Shaping a minibinder against Trichuris muris L-dopachrome isomerase

The starting design is a 64-residue minibinder that lays its second helix across a largely helical patch of L-dopachrome isomerase from Trichuris muris. All structures and binding effects here are computed rather than measured, and may be mistaken.

Target sequence: MPMITVASSVPADQIPVEFCSLLTDLLAAMLQKPRERVVVHLMSDQRVRVGNSDEPSVVASLSSIGKIGADFNQEHLNQLCSFFRKHLNVSPKNTVVRFVDLIPINVAWNGQLRDK

Starting binder: MTPEEKWAALTPAEQERAKVLYSLAKFHQRVYGIDLEKNPAFVKYARKVGLTPAQLEEVVEASS

Folding the sequences together gives this model.
Amino acid sequence: MPMITVASSVPADQIPVEFCSLLTDLLAAMLQKPRERVVVHLMSDQRVRVGNSDEPSVVASLSSIGKIGADFNQEHLNQLCSFFRKHLNVSPKNTVVRFVDLIPINVAWNGQLRDK
Amino acid sequence: MTPEEKWAALTPAEQERAKVLYSLAKFHQRVYGIDLEKNPAFVKYARKVGLTPAQLEEVVEASS
């Protein structure tokens, strides 16, 4: 079950109404999972600071069962940075992404663990 | 070899890579307006596996 949290200093009124649906589509493509299995959690208007900068920023966490690691993460990062630049006007230097490879037993949805 | 034969000769990992790149290329086309034939990663991979971008699109679509 792919999940992304996006915390951003960008105000809600500057974020396209379709942001979450487009990000869902991007993750589905990146991870080859059905859109119905993707969770997007957007937190606008956050007090977020990256380095010594007051510029608009993003702190994100991308988690998935598999498709996370040395062979995948740089490409995921490139796609996410392009997306945040296009839709939030946040540059890669102000974007931090944490990647989490989930163990199926540590993920649950719809009352069930994802180990099966 | 036909495009279908070239596709069938790819490893599962190579086929999976093609599917990822195709899905991303379609996303970029819809969201960024970049045609498949001009998507650098998709074009480069099509060439790597001995297909045109149009041929790669066709075999990936047929496999889904």

At the center, binder L24 rests against target A29, M30 and Q79, and binder F27 against target D25, L26 and F83. Binder V20 and Y32 touch target Q32 and K86, respectively. Hydrogen bonds join binder S23 and H28 to target Q32 and Q79, while binder E16, R17 and R30 form salt bridges with target K67, E75 and D25. Every mutation is in the binder, and each variant is built on the template, the best design so far.

What does V20F do, putting an aromatic ring where valine touches target Q32?

Prediction: The calculation strongly disfavors it and finds no reliable binding arrangement. The ring is probably too bulky here.

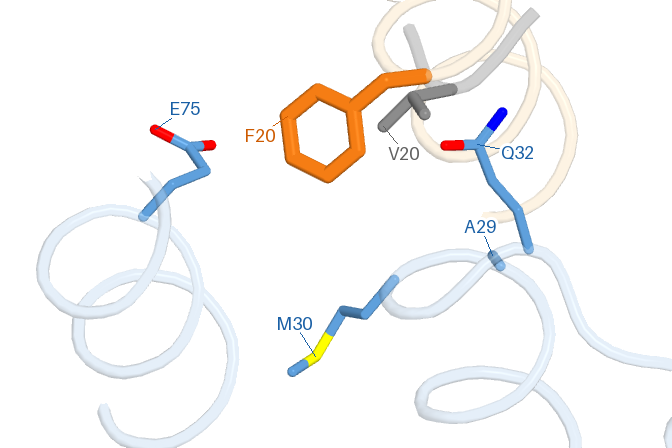
V20F near target A29, M30, Q32 and E75, with the old side chain gray, the new one orange and target residues blue. Throughout, dashed lines are the polar contacts of just the one model drawn; the text goes by what most predictions agree on, which may be fewer bonds.

What about R17F, V20A and F27Y, which change the salt bridge to target E75, the contact with Q32 and the ring against D25, L26 and F83?

Prediction: This variant is heavily disfavored, and its placement is uncertain. Lost charge and reduced packing may both contribute.

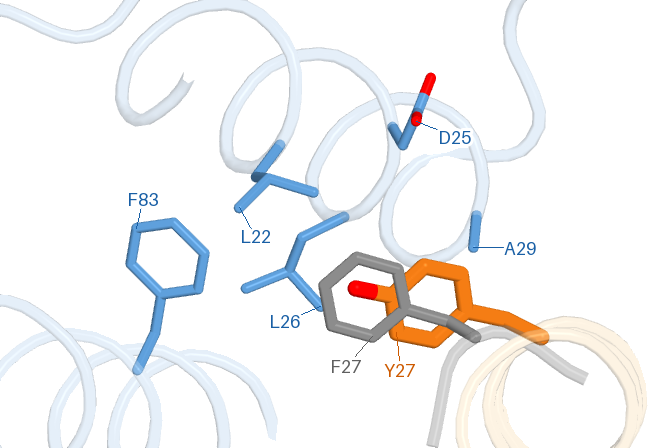
F27Y among target L22, D25, L26, A29 and F83.

Binder S23 touches target A29 and hydrogen-bonds to Q32, binder K19 grazes target Q32, and binder V31 grazes target L22 and H87. How do K19Y, S23E and V31F fare?

Prediction: They are strongly disfavored, with no dependable docking. Glutamate may not fit serine's space, though either new ring could also interfere.

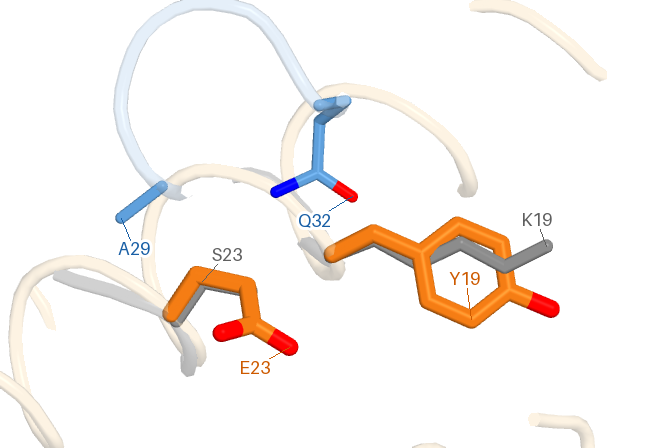
S23E and K19Y, overlaid on the template's pose, by target A29 and Q32.

How does V20W compare, offering target Q32 a broad indole in place of valine?

Prediction: It is disfavored by a wide margin. No convincing complex emerges, which suggests crowding, as with phenylalanine.

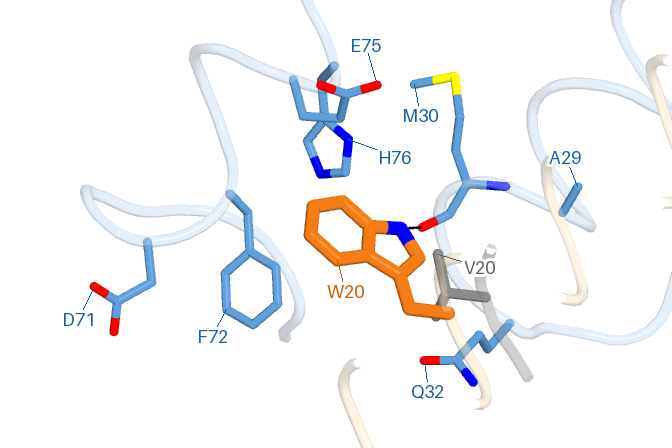
V20W near target A29, M30, Q32, F72 and E75.

And V20A, which trims that same neighbor of target Q32 to a methyl group?

Prediction: The calculation disfavors it, though less severely. Alanine still touches target Q32, and binder V31 gains contact with target L22, but the smaller side chain probably underfills its space.

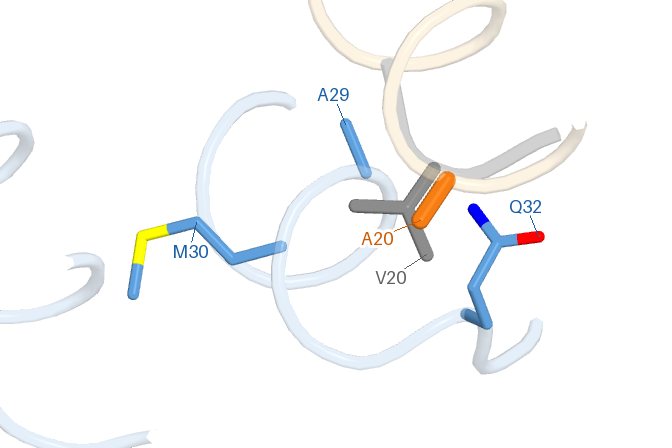
V20A beside target A29, M30 and Q32.

Binder L21 has no steady partner, V31 skims target L22 and H87, and binder Y32 leans on target K86. What follows from L21Y, V31A and Y32N?

Prediction: The set is strongly disfavored and cannot be placed with confidence. Losing the ring at binder position 32 is a plausible cause, but it is not isolated here.

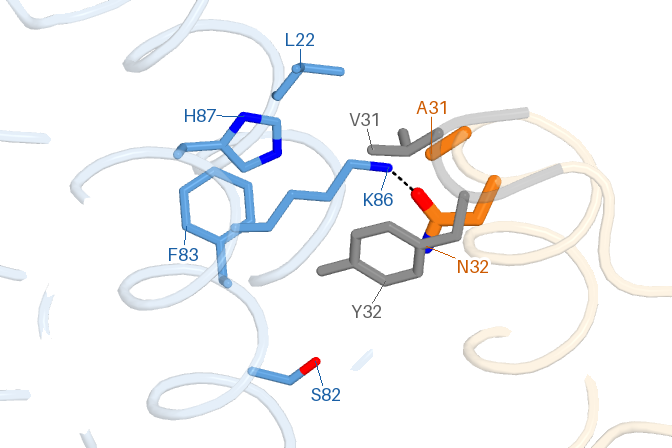
Y32N and V31A near target L22, F83, K86 and H87.

What if E16N neutralizes the partner of target K67, L24I reshapes the contact with target A29, M30 and Q79, and F27Y adds a hydroxyl beside target D25, L26 and F83?

Prediction: The calculation is essentially indifferent, so the template stays. N16 only brushes target K67, while I24 keeps leucine's partners. Y27 retains target D25 and L26, loses F83 and hydrogen-bonds to the L22 backbone. Binder V31 and Y32 pick up packing against target L22 and H87, so gains may offset losses.

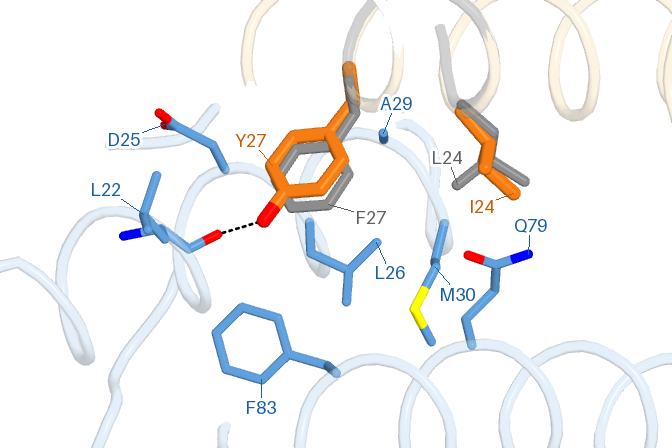
F27Y and L24I with target L22, D25, L26, A29, M30 and Q79.

Binder K19, V20 and S23 all lie by target Q32, with the serine also touching target A29. What comes of K19E, V20F and S23T?

Prediction: Together they are strongly disfavored, leaving no trustworthy pose. V20F does this alone, so it may suffice as an explanation.

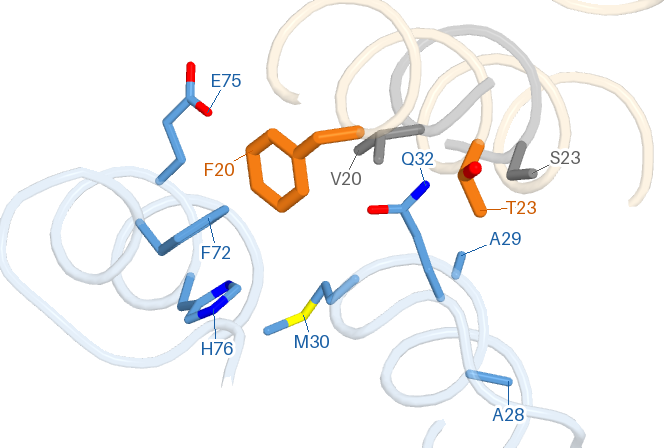
V20F and S23T near target A29, M30, Q32 and F72.

Suppose V20E and S23E bring acids to the contacts with target Q32 and A29, while F27S removes the ring against target D25, L26 and F83. What happens?

Prediction: The variant is heavily disfavored and its docking is unresolved. Burying charge and giving up nonpolar packing could each be costly.

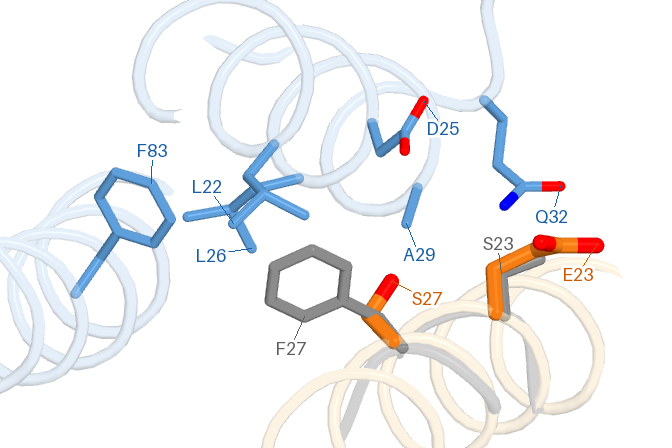
F27S and S23E, overlaid on the template's pose, by target D25, L26, A29, Q32 and F83.

What is the effect of Y32G, removing the side chain that lies along target K86?

Prediction: This single mutation is strongly disfavored, with no clear binding mode. Tyrosine's packing along the lysine likely matters, although glycine may also loosen the binder's helix.

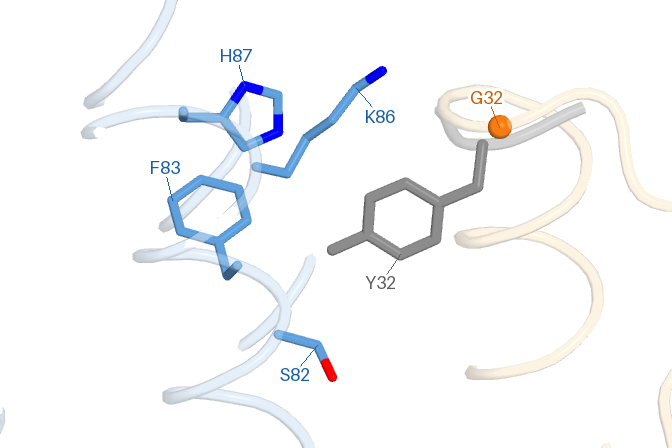
Y32G, overlaid on the template's pose, near target S82, F83, K86 and H87.

How does V20I fare, adding one carbon to the side chain against target Q32?

Prediction: It is favored by the calculation and becomes the template. I20 keeps the contact with target Q32. Binder E16 and V31 gain packing against target K67 and L22, although binder R17 loses its salt bridge to target E75. Isoleucine seems to fill a space too large for alanine and too tight for rings.

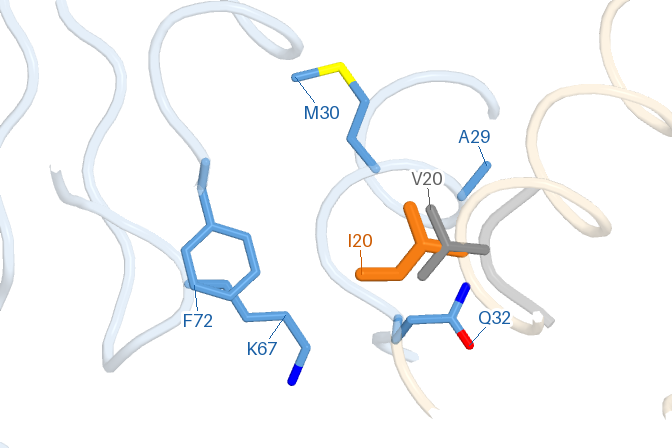
V20I among target A29, M30, Q32, K67 and F72.

Binder H28 hydrogen-bonds to target Q79. What happens with H28Q, whose amide can also form hydrogen bonds?

Prediction: The calculation strongly disfavors it. The bond to target Q79 survives and binder R17 regains its salt bridge, but binder Y32 loses a hydrogen bond that it makes to target H87 in the template. These contacts do not readily explain so large a drop.

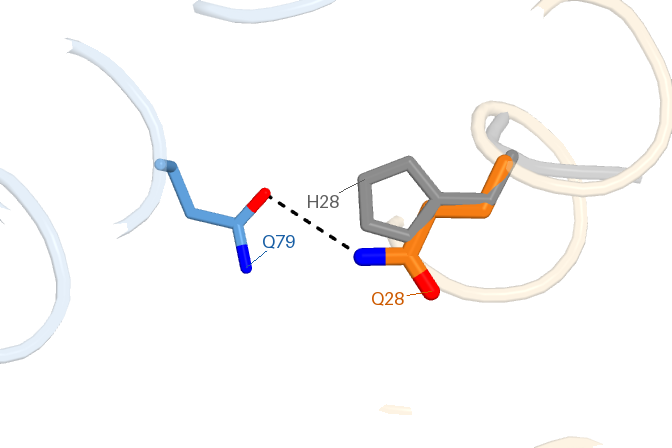
H28Q beside target Q79.

What about L24A, V31F and Y32H, which alter the contacts with target A29, M30 and Q79, with L22, and with K86 and H87, respectively?

Prediction: The trio is strongly disfavored, and no reliable complex results. Alanine may leave a central hollow, though the other mutations could share the blame.

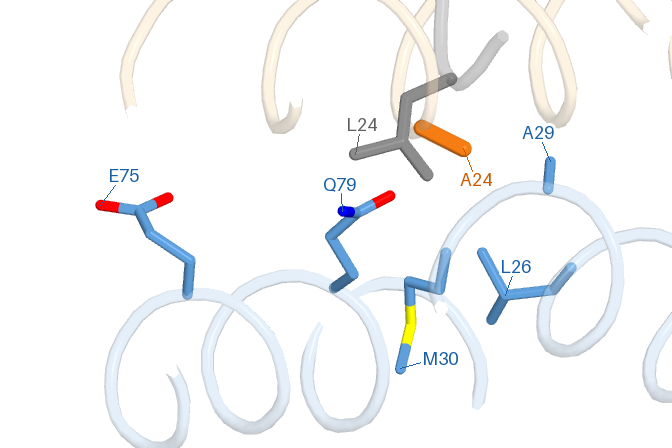
L24A near target L26, A29, M30, E75 and Q79.

Binder L24 sits against target A29, M30 and Q79, while binder A18 and A41 have no lasting target contact. What do A18G, L24I and A41K bring?

Prediction: The calculation favors them, and all three enter the template. G18 makes no steady contact, I24 keeps the same partners, and K41 reaches from the third helix to form a salt bridge with target E75. That charge pair is a plausible contributor, but it is never tested alone.

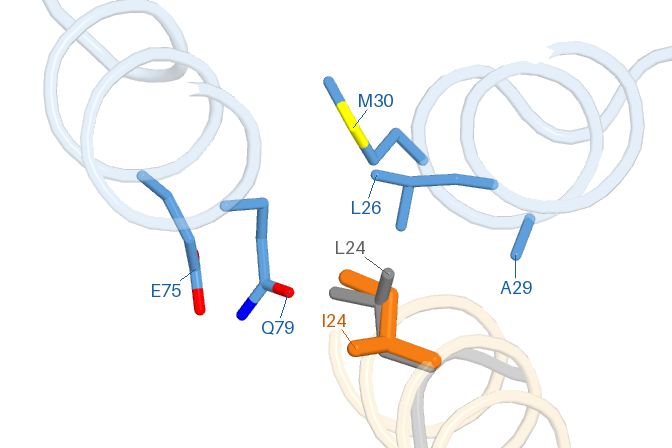
L24I near target L26, A29, M30, E75 and Q79.

Binder L21 now grazes target E75, while binder A13 and the loop residue D35 lack steady partners. How do A13K, L21Y and D35P compare?

Prediction: This variant is favored and becomes the template. K13 forms a salt bridge with target D71, Y21 lies against target E75, and binder R17 hydrogen-bonds to the backbone of target D71. P35 has no steady contact. The wider interface probably helps, though no single mutation can take the credit.

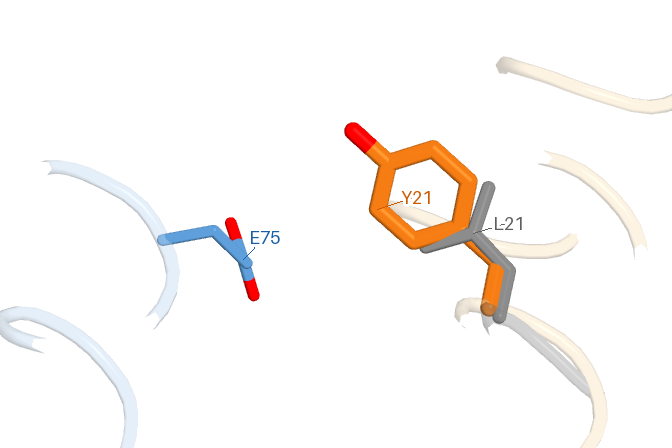
L21Y beside target E75.

What does I24A do, shortening the side chain against target A29, M30 and Q79?

Prediction: It is disfavored by a large margin, and the binder's position becomes uncertain. This spot appears to need the nonpolar bulk that leucine or isoleucine supplies.

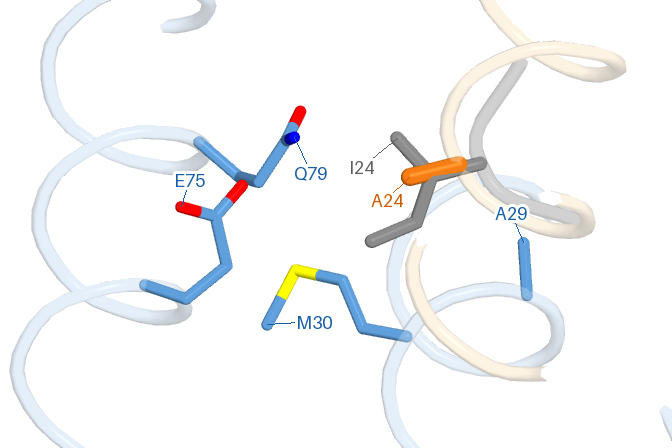
I24A near target A29, M30, E75 and Q79.

Binder S23, H28 and Y32 hydrogen-bond to target Q32, Q79 and H87. What follows from S23W, H28T and Y32N?

Prediction: The calculation strongly disfavors the combination and yields no dependable pose. Tryptophan may crowd the interface, while the shorter residues may fail to reach their partners.

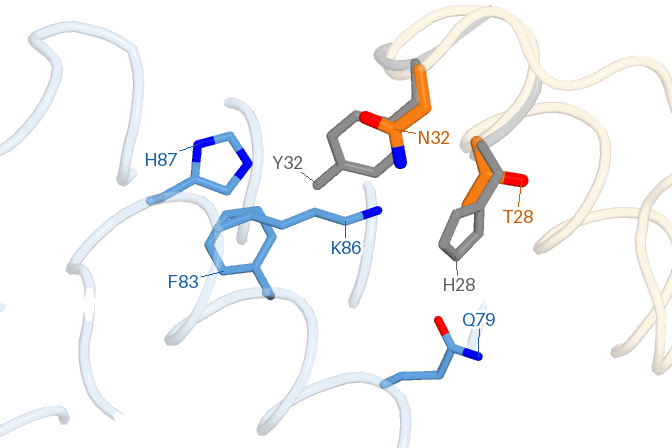
Y32N and H28T, overlaid on the template's pose, by target Q79, F83, K86 and H87.

And K13L, I20V and F27S, which change the salt bridge to target D71, the packing against Q32, K67 and F72, and the ring on D25 and L26?

Prediction: They are heavily disfavored, with no convincing placement. Since valine is tolerated in the starting design, the lost ring or charge seems the likelier main cause.

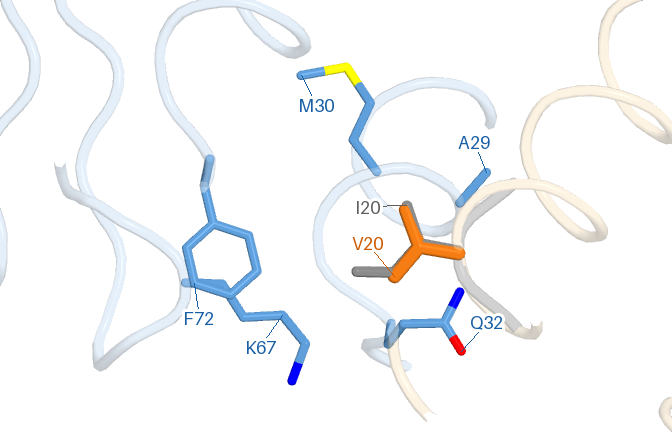
I20V, overlaid on the template's pose, among target A29, M30, Q32, K67 and F72.

The best design overall carries A13K, A18G, V20I, L21Y, L24I, D35P and A41K. The calculation favors it greatly over the start and models its interface with confidence.

Final binder: MTPEEKWAALTPKEQERGKIYYSIAKFHQRVYGIPLEKNPKFVKYARKVGLTPAQLEEVVEASS

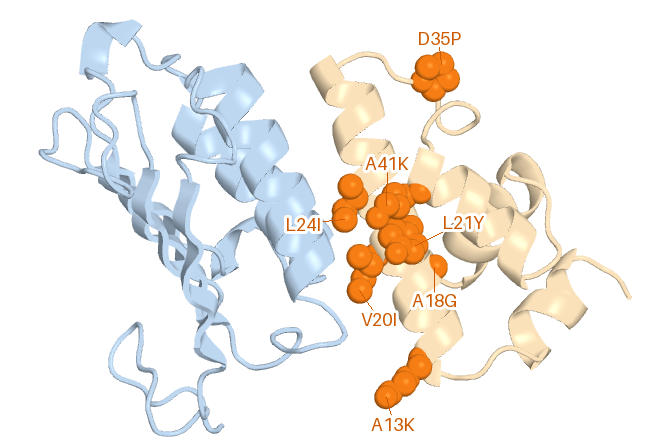
The final complex, with the target pale blue, the binder pale orange and side chains that differ from the start as orange spheres.

What, then, does this target want? The predictions favor medium-sized aliphatic side chains at the center: isoleucine at binder position 20, against target Q32, K67 and F72, and isoleucine or leucine at 24, against target A29, M30 and Q79. They favor keeping a ring at binder position 27 over target D25 and L26, histidine at 28 toward target Q79, and tyrosine at 32 against target K86 and H87. Binder S23 and V31 also stay, although they and F27 are only ever changed alongside other residues.

Around that center, the favored design matches charges: binder K13, R30 and K41 meet target D71, D25 and E75, and binder E16 meets target K67, while binder Y21 adds packing on target E75. The evidence for these comes from combined mutations or modelled contacts alone. The predictions argue against aromatic rings at binder position 20, alanine at 20 or 24, glycine at 32, and glutamine at 28, even though that glutamine keeps its hydrogen bond.